# Designing a nanobody against the toxin RelE

The target is the addiction module toxin RelE.

Target sequence: MELESTPVFDKDVKRLDRSERKLLQELLEKIQQQPEAGKPMEHHANVFSKRTEHRRVVYQVKQQEGKILLLLYKNRDEAYEELRKMKL

Starting nanobody, numbered sequentially along the chain: EVQLAESGGGLVEPGGSLRLSCAASGRMFALLNMGWGRQAPGKQRELVATISFDGDTNYVDSVKGRFTISRDNAKNTVYLQMNSLKPEDTAVYYCNAKSKFYGPAGSDSWGQGTQVTVSS

Predicted structure:
């Protein structure tokens, strides 16, 4: 499945340091290989999360398009807050 | 898709310096592998410097020690600092972007190019 991103995700990853970008790449590879192995997000169909030590990628699986939409990369509290603002 | 715009080319004497810039527009710049290629008259385009999304750099031997690739993810920009320029560096220089996660494997985006001419 192909990965896409939102403007929020793009902003979240812009200033990551080298070590965190490497961790994120590894996480995105796992997401692409097994999209539904992530933690399902309550109240949001087809939305999952997968974490590094301090942050998580929240993503939406768009099965009919063969795409995964990367929504954000934030810590737990910020992720729930930002997801609440999104009209999914 | 990613759109790339190069600048900074020009005419310079041997031994001189130029700094090329590449402004990128589009999604996930921080996760793109970026590079600079060049095409001299009558030759095929060759990548000469690359910088991965996690910051690892690589150079071909002919430019190693003279050229430095860098990126500024906050500005969606890649640079090529070219020092100790030689006549054989004369070429059109192109910015390159490659995504590990988008499109068919091996898909590249290239800019329109900027001319660098090293001559007395």
């Amino acid at each position: 499945m192909e990965l896409e991103s939102t403007p929020v995700f793009d902003k979240d990853v812009k200033r990551l340091d080298r070590s965190e970008r490497k961790l994120l790449q590894e996480l995105l590879e796992k997401i692409q290989q097994q999209p539904e192995a992530g933690k399902p997000m309550e109240h949001h169909a087809n939305v999952f999360s997968k974490r590094t030590e301090h942050r998580r990628v929240v993503y939406q699986v768009k099965q009919q398009e063969g795409k995964i939409l990367l929504l954000l990369y934030k810590n737990r509290d910020e992720a729930y807050e930002e997801l609440r603002k999104m009209k999914l | 898709e990613v759109q790339l715009a190069e600048s900074g080319g020009g005419l310079v004497e041997p031994g001189g310096s130029l700094r090329l810039s590449c402004a990128a527009s589009g999604r996930m710049f921080a996760l793109l592998n970026m590079g600079w290629g060049r095409q001299a008259p009558g030759k095929q385009r060759e990548l000469v410097a690359t910088i991965s999304f996690d910051g690892d750099t690589n150079y071909v031997d002919s430019v190693k020690g003279r050229f430095t690739i860098s990126r500024d993810n906050a500005k969606n920009t890649v640079y090529l600092q070219m020092n100790s320029l030689k006549p054989e560096d004369t070429a059109v220089y192109y910015c390159n972007a490659k995504s590990k996660f988008y499109g068919p494997a091996g898909s590249d985006s290239w800019g329109q190019g900027t001319q660098v001419t090293v001559s007395s």

All structures and effects on binding described here are computed estimates, and none has been tested by experiment.

## The CDR2 loop

Weaker or stronger: the binder with D56M?

Prediction: Neither. The binder's D56 forms a salt bridge with target R18, while methionine makes no lasting contact. This bridge appears dispensable, and the starting design remains the parent sequence, the baseline for each new mutant.

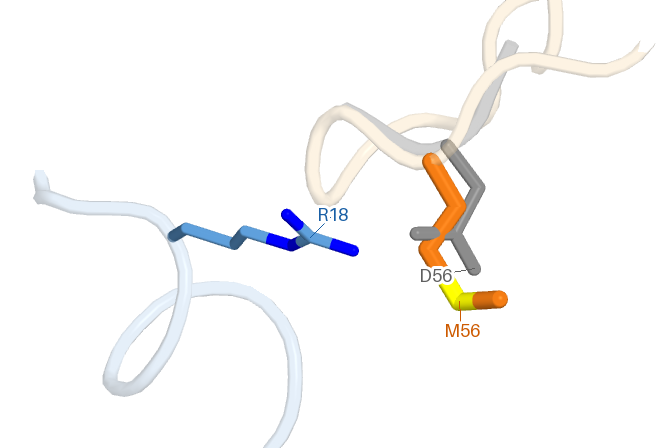
D56M beside target R18, with the old side chain in gray, the new one in orange and the target in blue. In every panel, a dashed line is a polar contact in that particular model; some don't hold up in repeat predictions, and the text doesn't count them.

Following D56N, how does the binder compare with the parent sequence?

Prediction: It binds comparably. Asparagine keeps aspartate's shape without its charge and only grazes target R18, again suggesting that the bridge adds little. D56 stays.

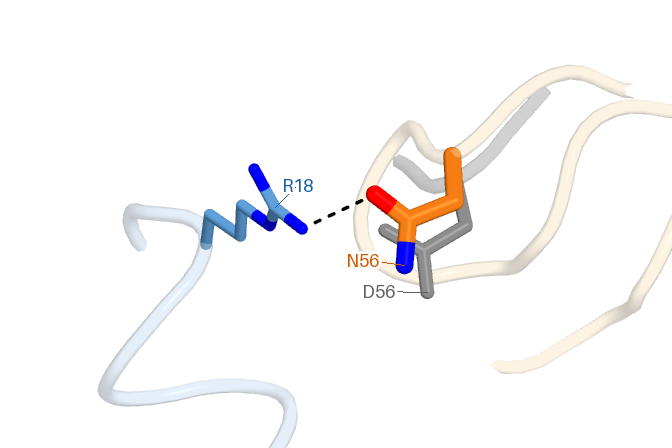
D56N near target R18.

How is the binding of the D54Y mutant best described?

Prediction: Essentially unchanged. The backbone of D54 hydrogen-bonds to target R18, whereas tyrosine lies against target R21 and K22. A backbone hydrogen bond to R21 also passes from the binder's F53 to its A30. The gains and losses seem to cancel, and D54 stays.

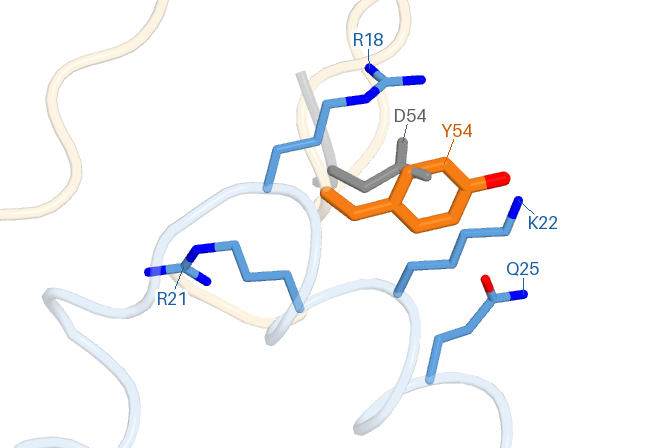
D54Y with target R18, R21, K22 and Q25.

## CDR1 and CDR3

What affinity change is expected for L31W?

Prediction: None to speak of. In CDR1, L31 rests on target F9 and L24. The larger tryptophan leaves F9 and spans V13, R21, L24, Q25 and L28, while the binder's M28 gains contact with target L3. However, backbone hydrogen bonds from M28 to target D10 and from F53 to target R21 disappear, which may offset the extra packing. L31 stays.

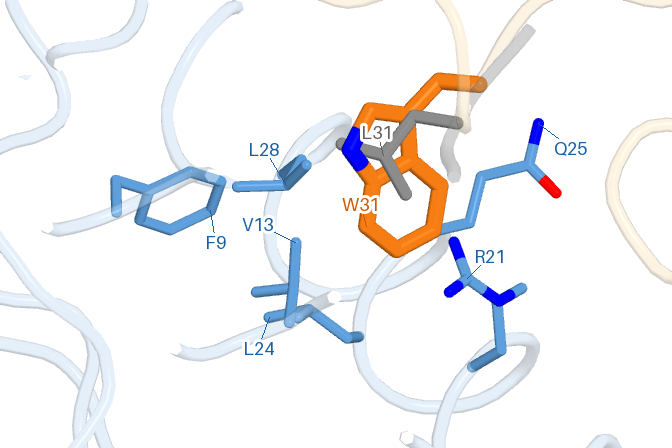
L31W among target F9, V13, R21, L24, Q25 and L28.

With Y102V, would the binder hold the target more firmly?

Prediction: No, about as firmly as before. This CDR3 tyrosine only brushes target E2 and L3, and valine brushes L3 alone, so the ring probably contributes little. The parent sequence is unchanged.

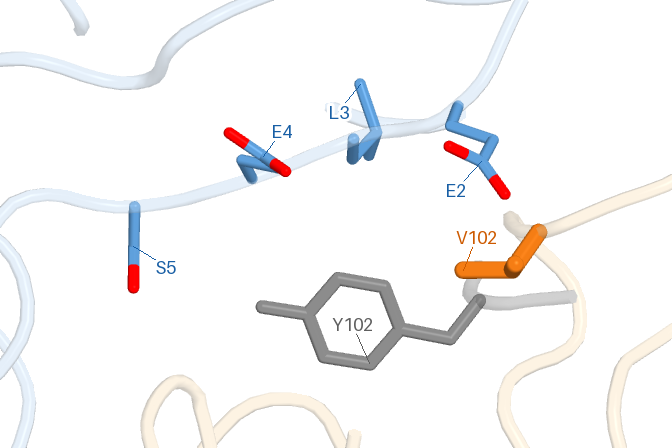
Y102V near target E2, L3, E4 and S5.

Weaker or stronger: the binder with S99G/K100G?

Prediction: Weaker, and the mutant is dropped. S99 has no stable target contact, but K100 forms a salt bridge with target E29. The mutant cannot be placed reliably on the target. Losing the bridge could be responsible, as could the flexibility of two adjacent glycines.

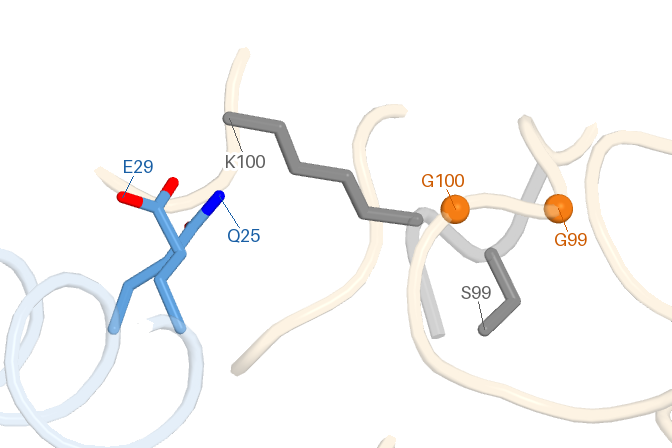
S99G/K100G with target Q25 and E29.

Following R27I/Y102T, how does binding compare with that of the parent sequence?

Prediction: It is comparable. R27 skims target S5 and D10, while isoleucine settles against target E4. Threonine at 102 stays as loosely engaged with target E2 and L3 as tyrosine. Neither mutation is kept.

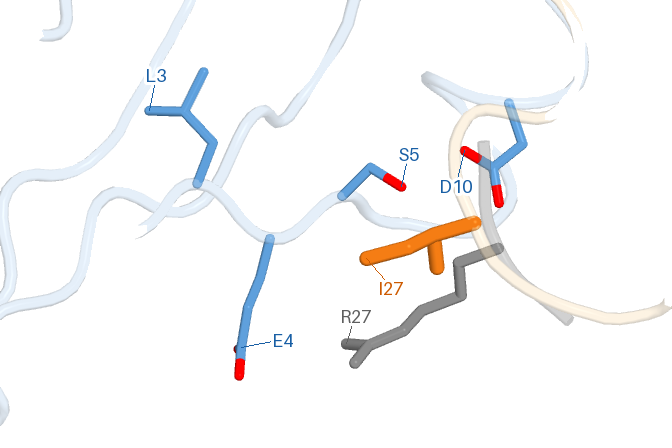
R27I with target L3, E4, S5 and D10.

## CDR2 and CDR3

How would D54Y/F101R affect binding?

Prediction: Binding is impaired, and the pair is discarded. The binder's F101 nestles among target L3, Q25, L28 and E29, and the mutant has no dependable binding geometry. Since D54Y alone is neutral, F101R is the likely cause. A charged arginine is probably a poor substitute for a ring beside two leucines.

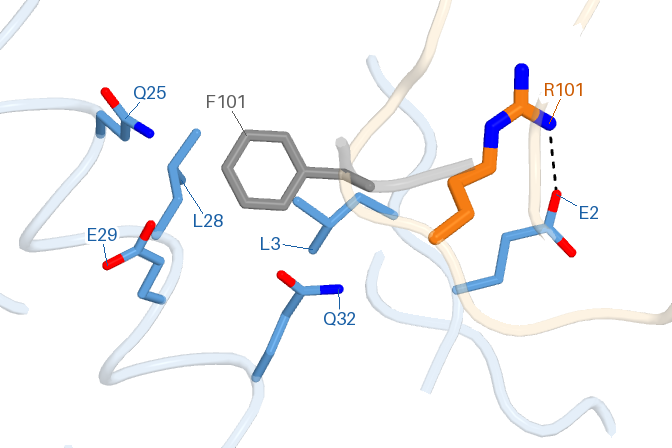
F101R with target L3, Q25, L28, E29 and nearby residues.

What is the expected affinity change for F53L/G55K/Y102L/G103I?

Prediction: A decrease, so none is kept. In the parent sequence, F53 lies along target R21, K22 and Q25, G55 sits near target R18 and R21, Y102 is peripheral, and the backbone of G103 hydrogen-bonds to target E2. The mutant's placement is uncertain. Lysine at 55 might be repelled by the two arginines, but the four effects cannot be separated.

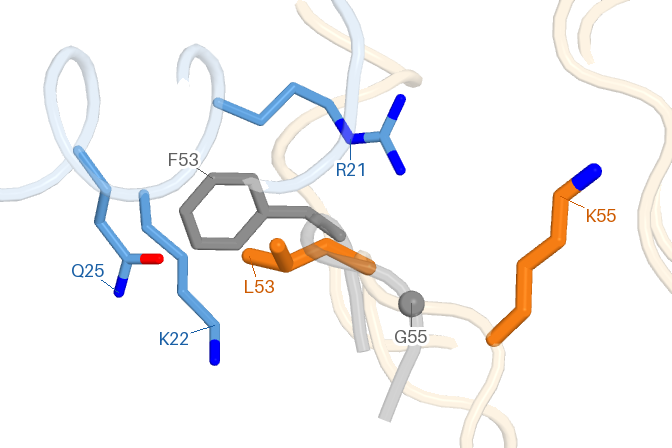
F53L/G55K with target R21, K22 and Q25.

Would D56E/K100V give the binder a firmer hold?

Prediction: No, a looser one, and the mutant is set aside. No trustworthy complex emerges. Glutamate preserves the charge facing target R18, at a position that tolerates even neutral residues. Suspicion therefore falls on valine, which cannot replace K100's salt bridge with target E29.

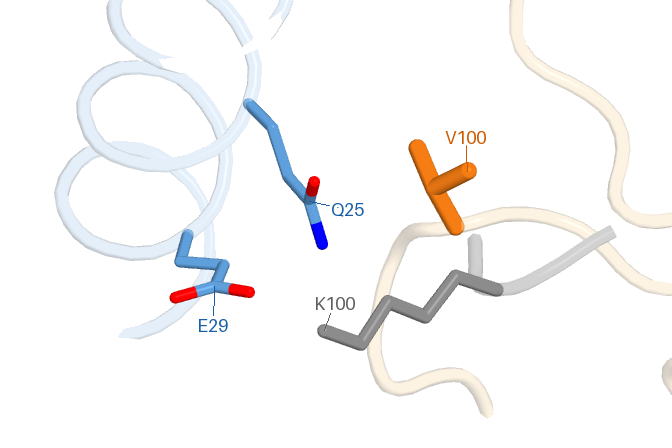
K100V with target Q25 and E29.

Weaker or stronger: the binder with F53Y/Y102P?

Prediction: Neither. Tyrosine at 53 reproduces phenylalanine's packing against target R21, K22 and Q25 and its backbone hydrogen bond to R21. Proline at 102 trades faint contact with target E2 and L3 for packing on Q32, with no evident net benefit. The starting design is still the parent sequence.

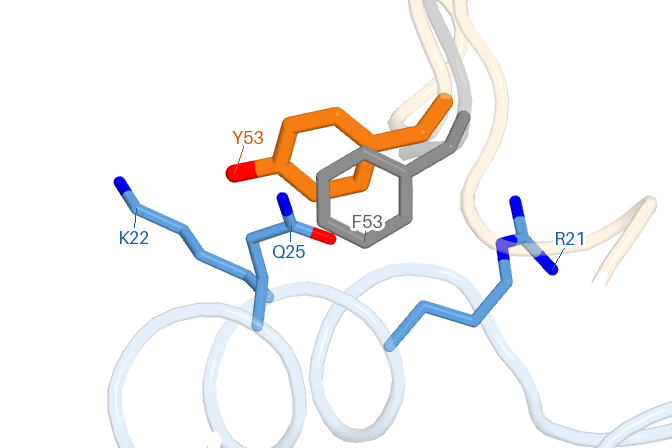
F53Y against target R21, K22 and Q25.

## CDR1 and position 102 of CDR3

Following L31M, how does the binder compare with the parent sequence?

Prediction: It binds better, and this mutant becomes the parent sequence. Leucine contacts target F9 and L24, while methionine keeps L24 and exchanges F9 for R21 and Q25. Tryptophan reaches these residues too, but at the cost of two neighboring hydrogen bonds. The slimmer, flexible methionine may fit the helix surface without that disturbance.

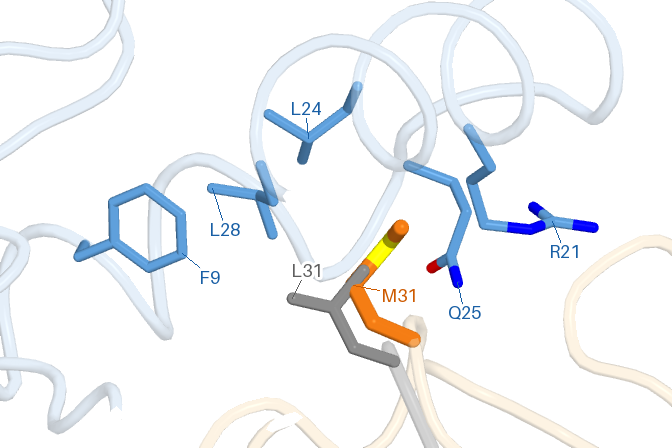
L31M among target F9, R21, L24, Q25 and L28.

How is the binding of the Y102S mutant best described?

Prediction: Essentially unchanged. Tyrosine's light contact with target E2 and L3 shrinks to E2 alone, and the binder's M28 loses the contact it has with target F9 in the current parent sequence. Position 102 again tolerates a smaller residue, but Y102 stays.

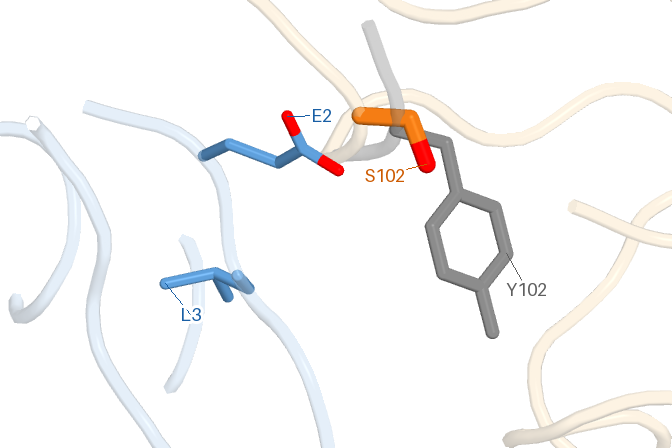
Y102S near target E2 and L3.

What affinity change is expected for R27Q/Y102R?

Prediction: An increase, and both mutations enter the parent sequence. With M31 present, R27 lies against target S5, P7 and D10, bridges to D10 and hydrogen-bonds to the S5 backbone. Glutamine keeps that hydrogen bond and packs against E4 and S5, giving up the salt bridge. Arginine at 102 leans on target E2, which tyrosine hardly reaches, and their opposite charges may help. Neither mutation can be credited separately.

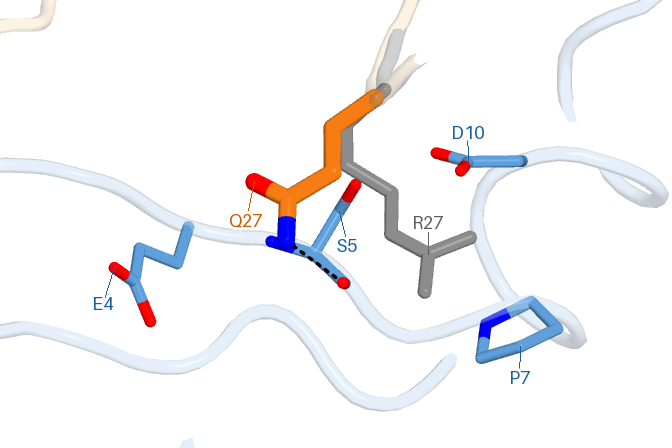
R27Q with target E4, S5, P7 and D10.

## The CDR2 and CDR3 contact patches

With F53E/F101K, would the binder hold the target more firmly?

Prediction: No, far less firmly, and the pair is discarded. F53 covers target R21, K22 and Q25. F101 fills the site between target L3, Q25, L28 and E29, and its backbone now hydrogen-bonds to the L3 backbone and to Q32. The mutant finds no convincing fit. Although each new charge has an opposite charge nearby, these sites probably depend more on nonpolar packing.

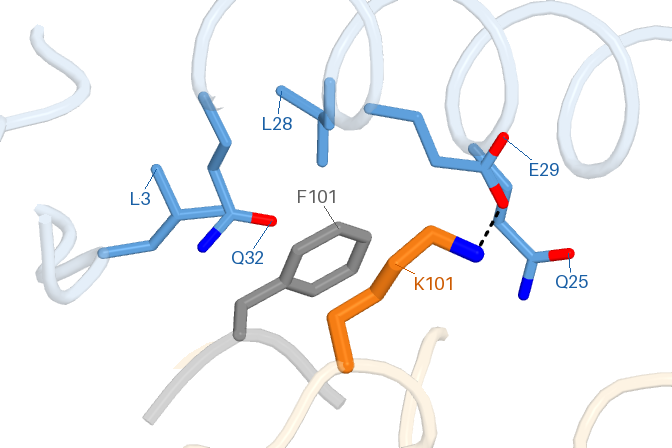
F101K with target L3, Q25, L28, E29 and Q32.

Weaker or stronger: the binder with G55E?

Prediction: Stronger, and E55 joins the parent sequence. Glycine makes no persistent contact here, whereas glutamate lies against target R18 and forms a salt bridge with R21. Position 55 seems better placed than position 56 to make use of this positively charged patch.

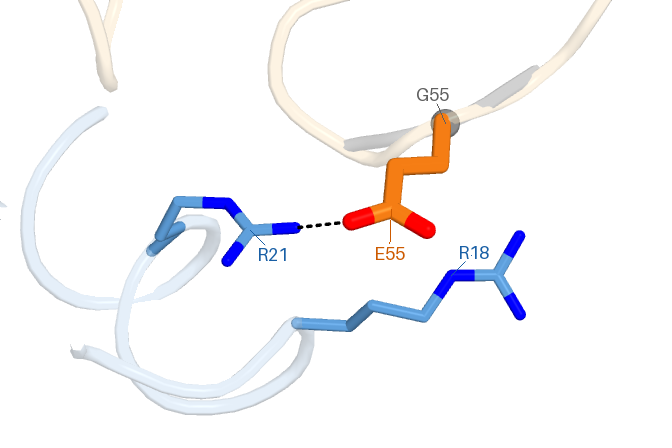
G55E with target R18 and R21.

Following F53V/D56Q/F101W/G103N, how does the binder compare with the parent sequence?

Prediction: It binds better, and all four mutations are carried forward. Valine at 53 loses target K22 but retains the R21 and Q25 contacts, including the backbone hydrogen bond. Tryptophan at 101 keeps all of phenylalanine's partners and may fill the site more fully. Position 56 is out of contact before and after, and 103 still only grazes target E2.

Elsewhere, the binder's M28 exchanges target F9 for L70, M31 gains target L28, and D54 packs against target R18. The benefit may be spread across the interface and cannot be assigned to one mutation.

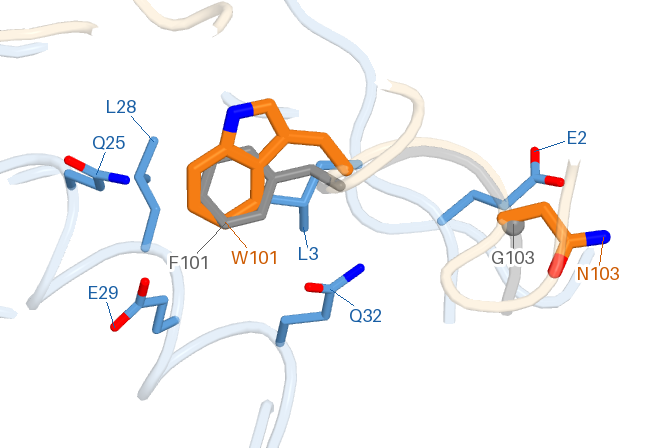
F101W/G103N with target E2, L3, Q25, L28, E29 and Q32.

## CDR1 and the CDR3 contacts around target E29

How would Q27R/N33I/K100L/W101F affect binding?

Prediction: Binding is severely impaired, and the parent sequence stays. Leucine at 100 loses the salt bridge to target E29. Phenylalanine at 101 retains only its packing on target L3, without tryptophan's backbone hydrogen bonds. Arginine at 27 swaps target E4 and S5 for a bridge to D10, while position 33 remains marginal at target Q25. The binder's M28 also loses target L3 and its hydrogen bond to D10, and A30 loses target V13, suggesting that both loops have loosened.

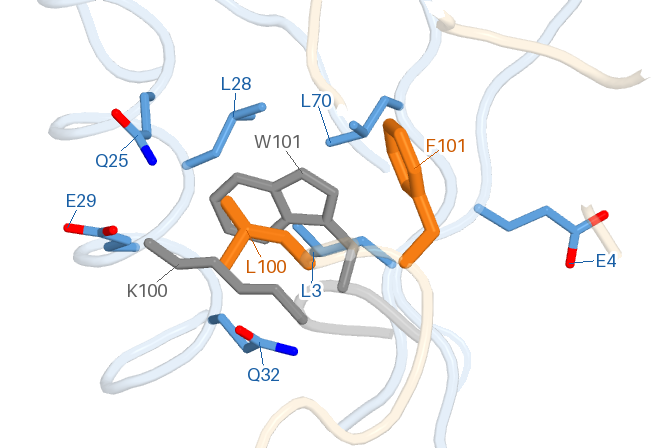
K100L/W101F with target L3, Q25, L28, E29, Q32 and nearby residues.

What is the expected affinity change for Q27R/K100L/W101F/R102S?

Prediction: A large decrease, and the mutant is dropped. The binder shifts on the target. Leucine at 100 touches target L28 and E29 but cannot form the salt bridge. Phenylalanine at 101 contacts target L3, E4, L28 and L70 and lacks the backbone hydrogen bonds. R27 bridges to target D10 and keeps the S5 hydrogen bond, while S102 loses touch altogether. The binder's M28 moves from target L3 and S5 toward F9, D10 and V13, losing its hydrogen bond.

Because earlier parent sequences accommodate R27 and F101, K100L is the leading suspect in both of these mutants, though it is never tested alone.

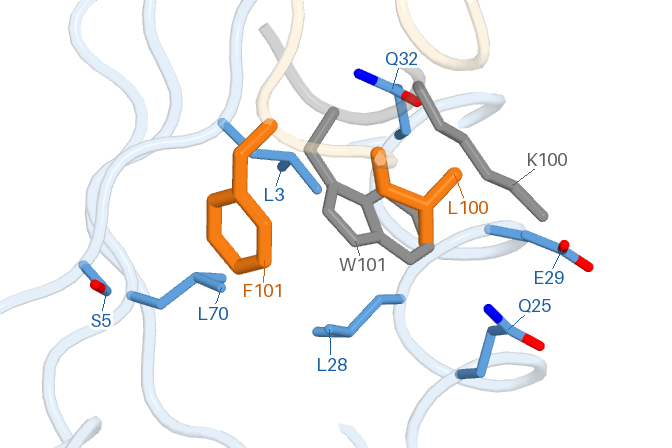
K100L/W101F with target L3, L28, E29, L70 and nearby residues.

## What RelE wants from a binder

The best design carries R27Q/L31M/F53V/G55E/D56Q/F101W/Y102R/G103N. It is predicted to bind far better than the starting nanobody, with a confidently modeled interface.

Final sequence: EVQLAESGGGLVEPGGSLRLSCAASGQMFAMLNMGWGRQAPGKQRELVATISVDEQTNYVDSVKGRFTISRDNAKNTVYLQMNSLKPEDTAVYYCNAKSKWRNPAGSDSWGQGTQVTVSS

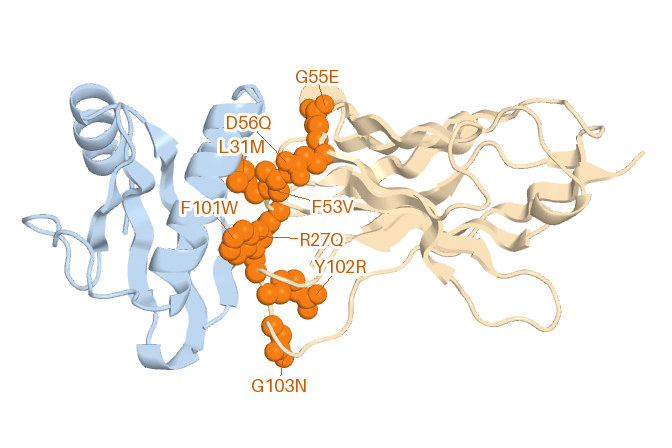
The final complex, with the target in pale blue, the binder in pale orange and side chains that differ from the start as orange spheres.

In CDR3, the predictions favor an aromatic residue at 101, tryptophan in the best design, seated among target L3, Q25, L28 and E29 with backbone hydrogen bonds to L3 and Q32. They also favor lysine at 100, paired with target E29.

In CDR1, they favor flexible, nonpolar methionine at 31 against target R21, L24, Q25 and L28. Alongside it, the binder's M28 contacts target L3, S5, D10 and L70, A30 meets target V13, and Q27 hydrogen-bonds to the target's S5 backbone.

In CDR2, they favor glutamate at 55, which bridges to both target R18 and R21 in the final model, and an uncharged packing residue at 53, which need not be aromatic. Positions 54, 56 and 102 tolerate substitution.

The predictions argue against removing K100, placing a positive charge at 101, or putting glutamate at 53 or lysine at 55, although each of these warnings comes from mutants with several mutations. Extra bulk and extra salt bridges do not guarantee a predicted gain, and additions seem most useful when they preserve the packing and backbone hydrogen bonds around them.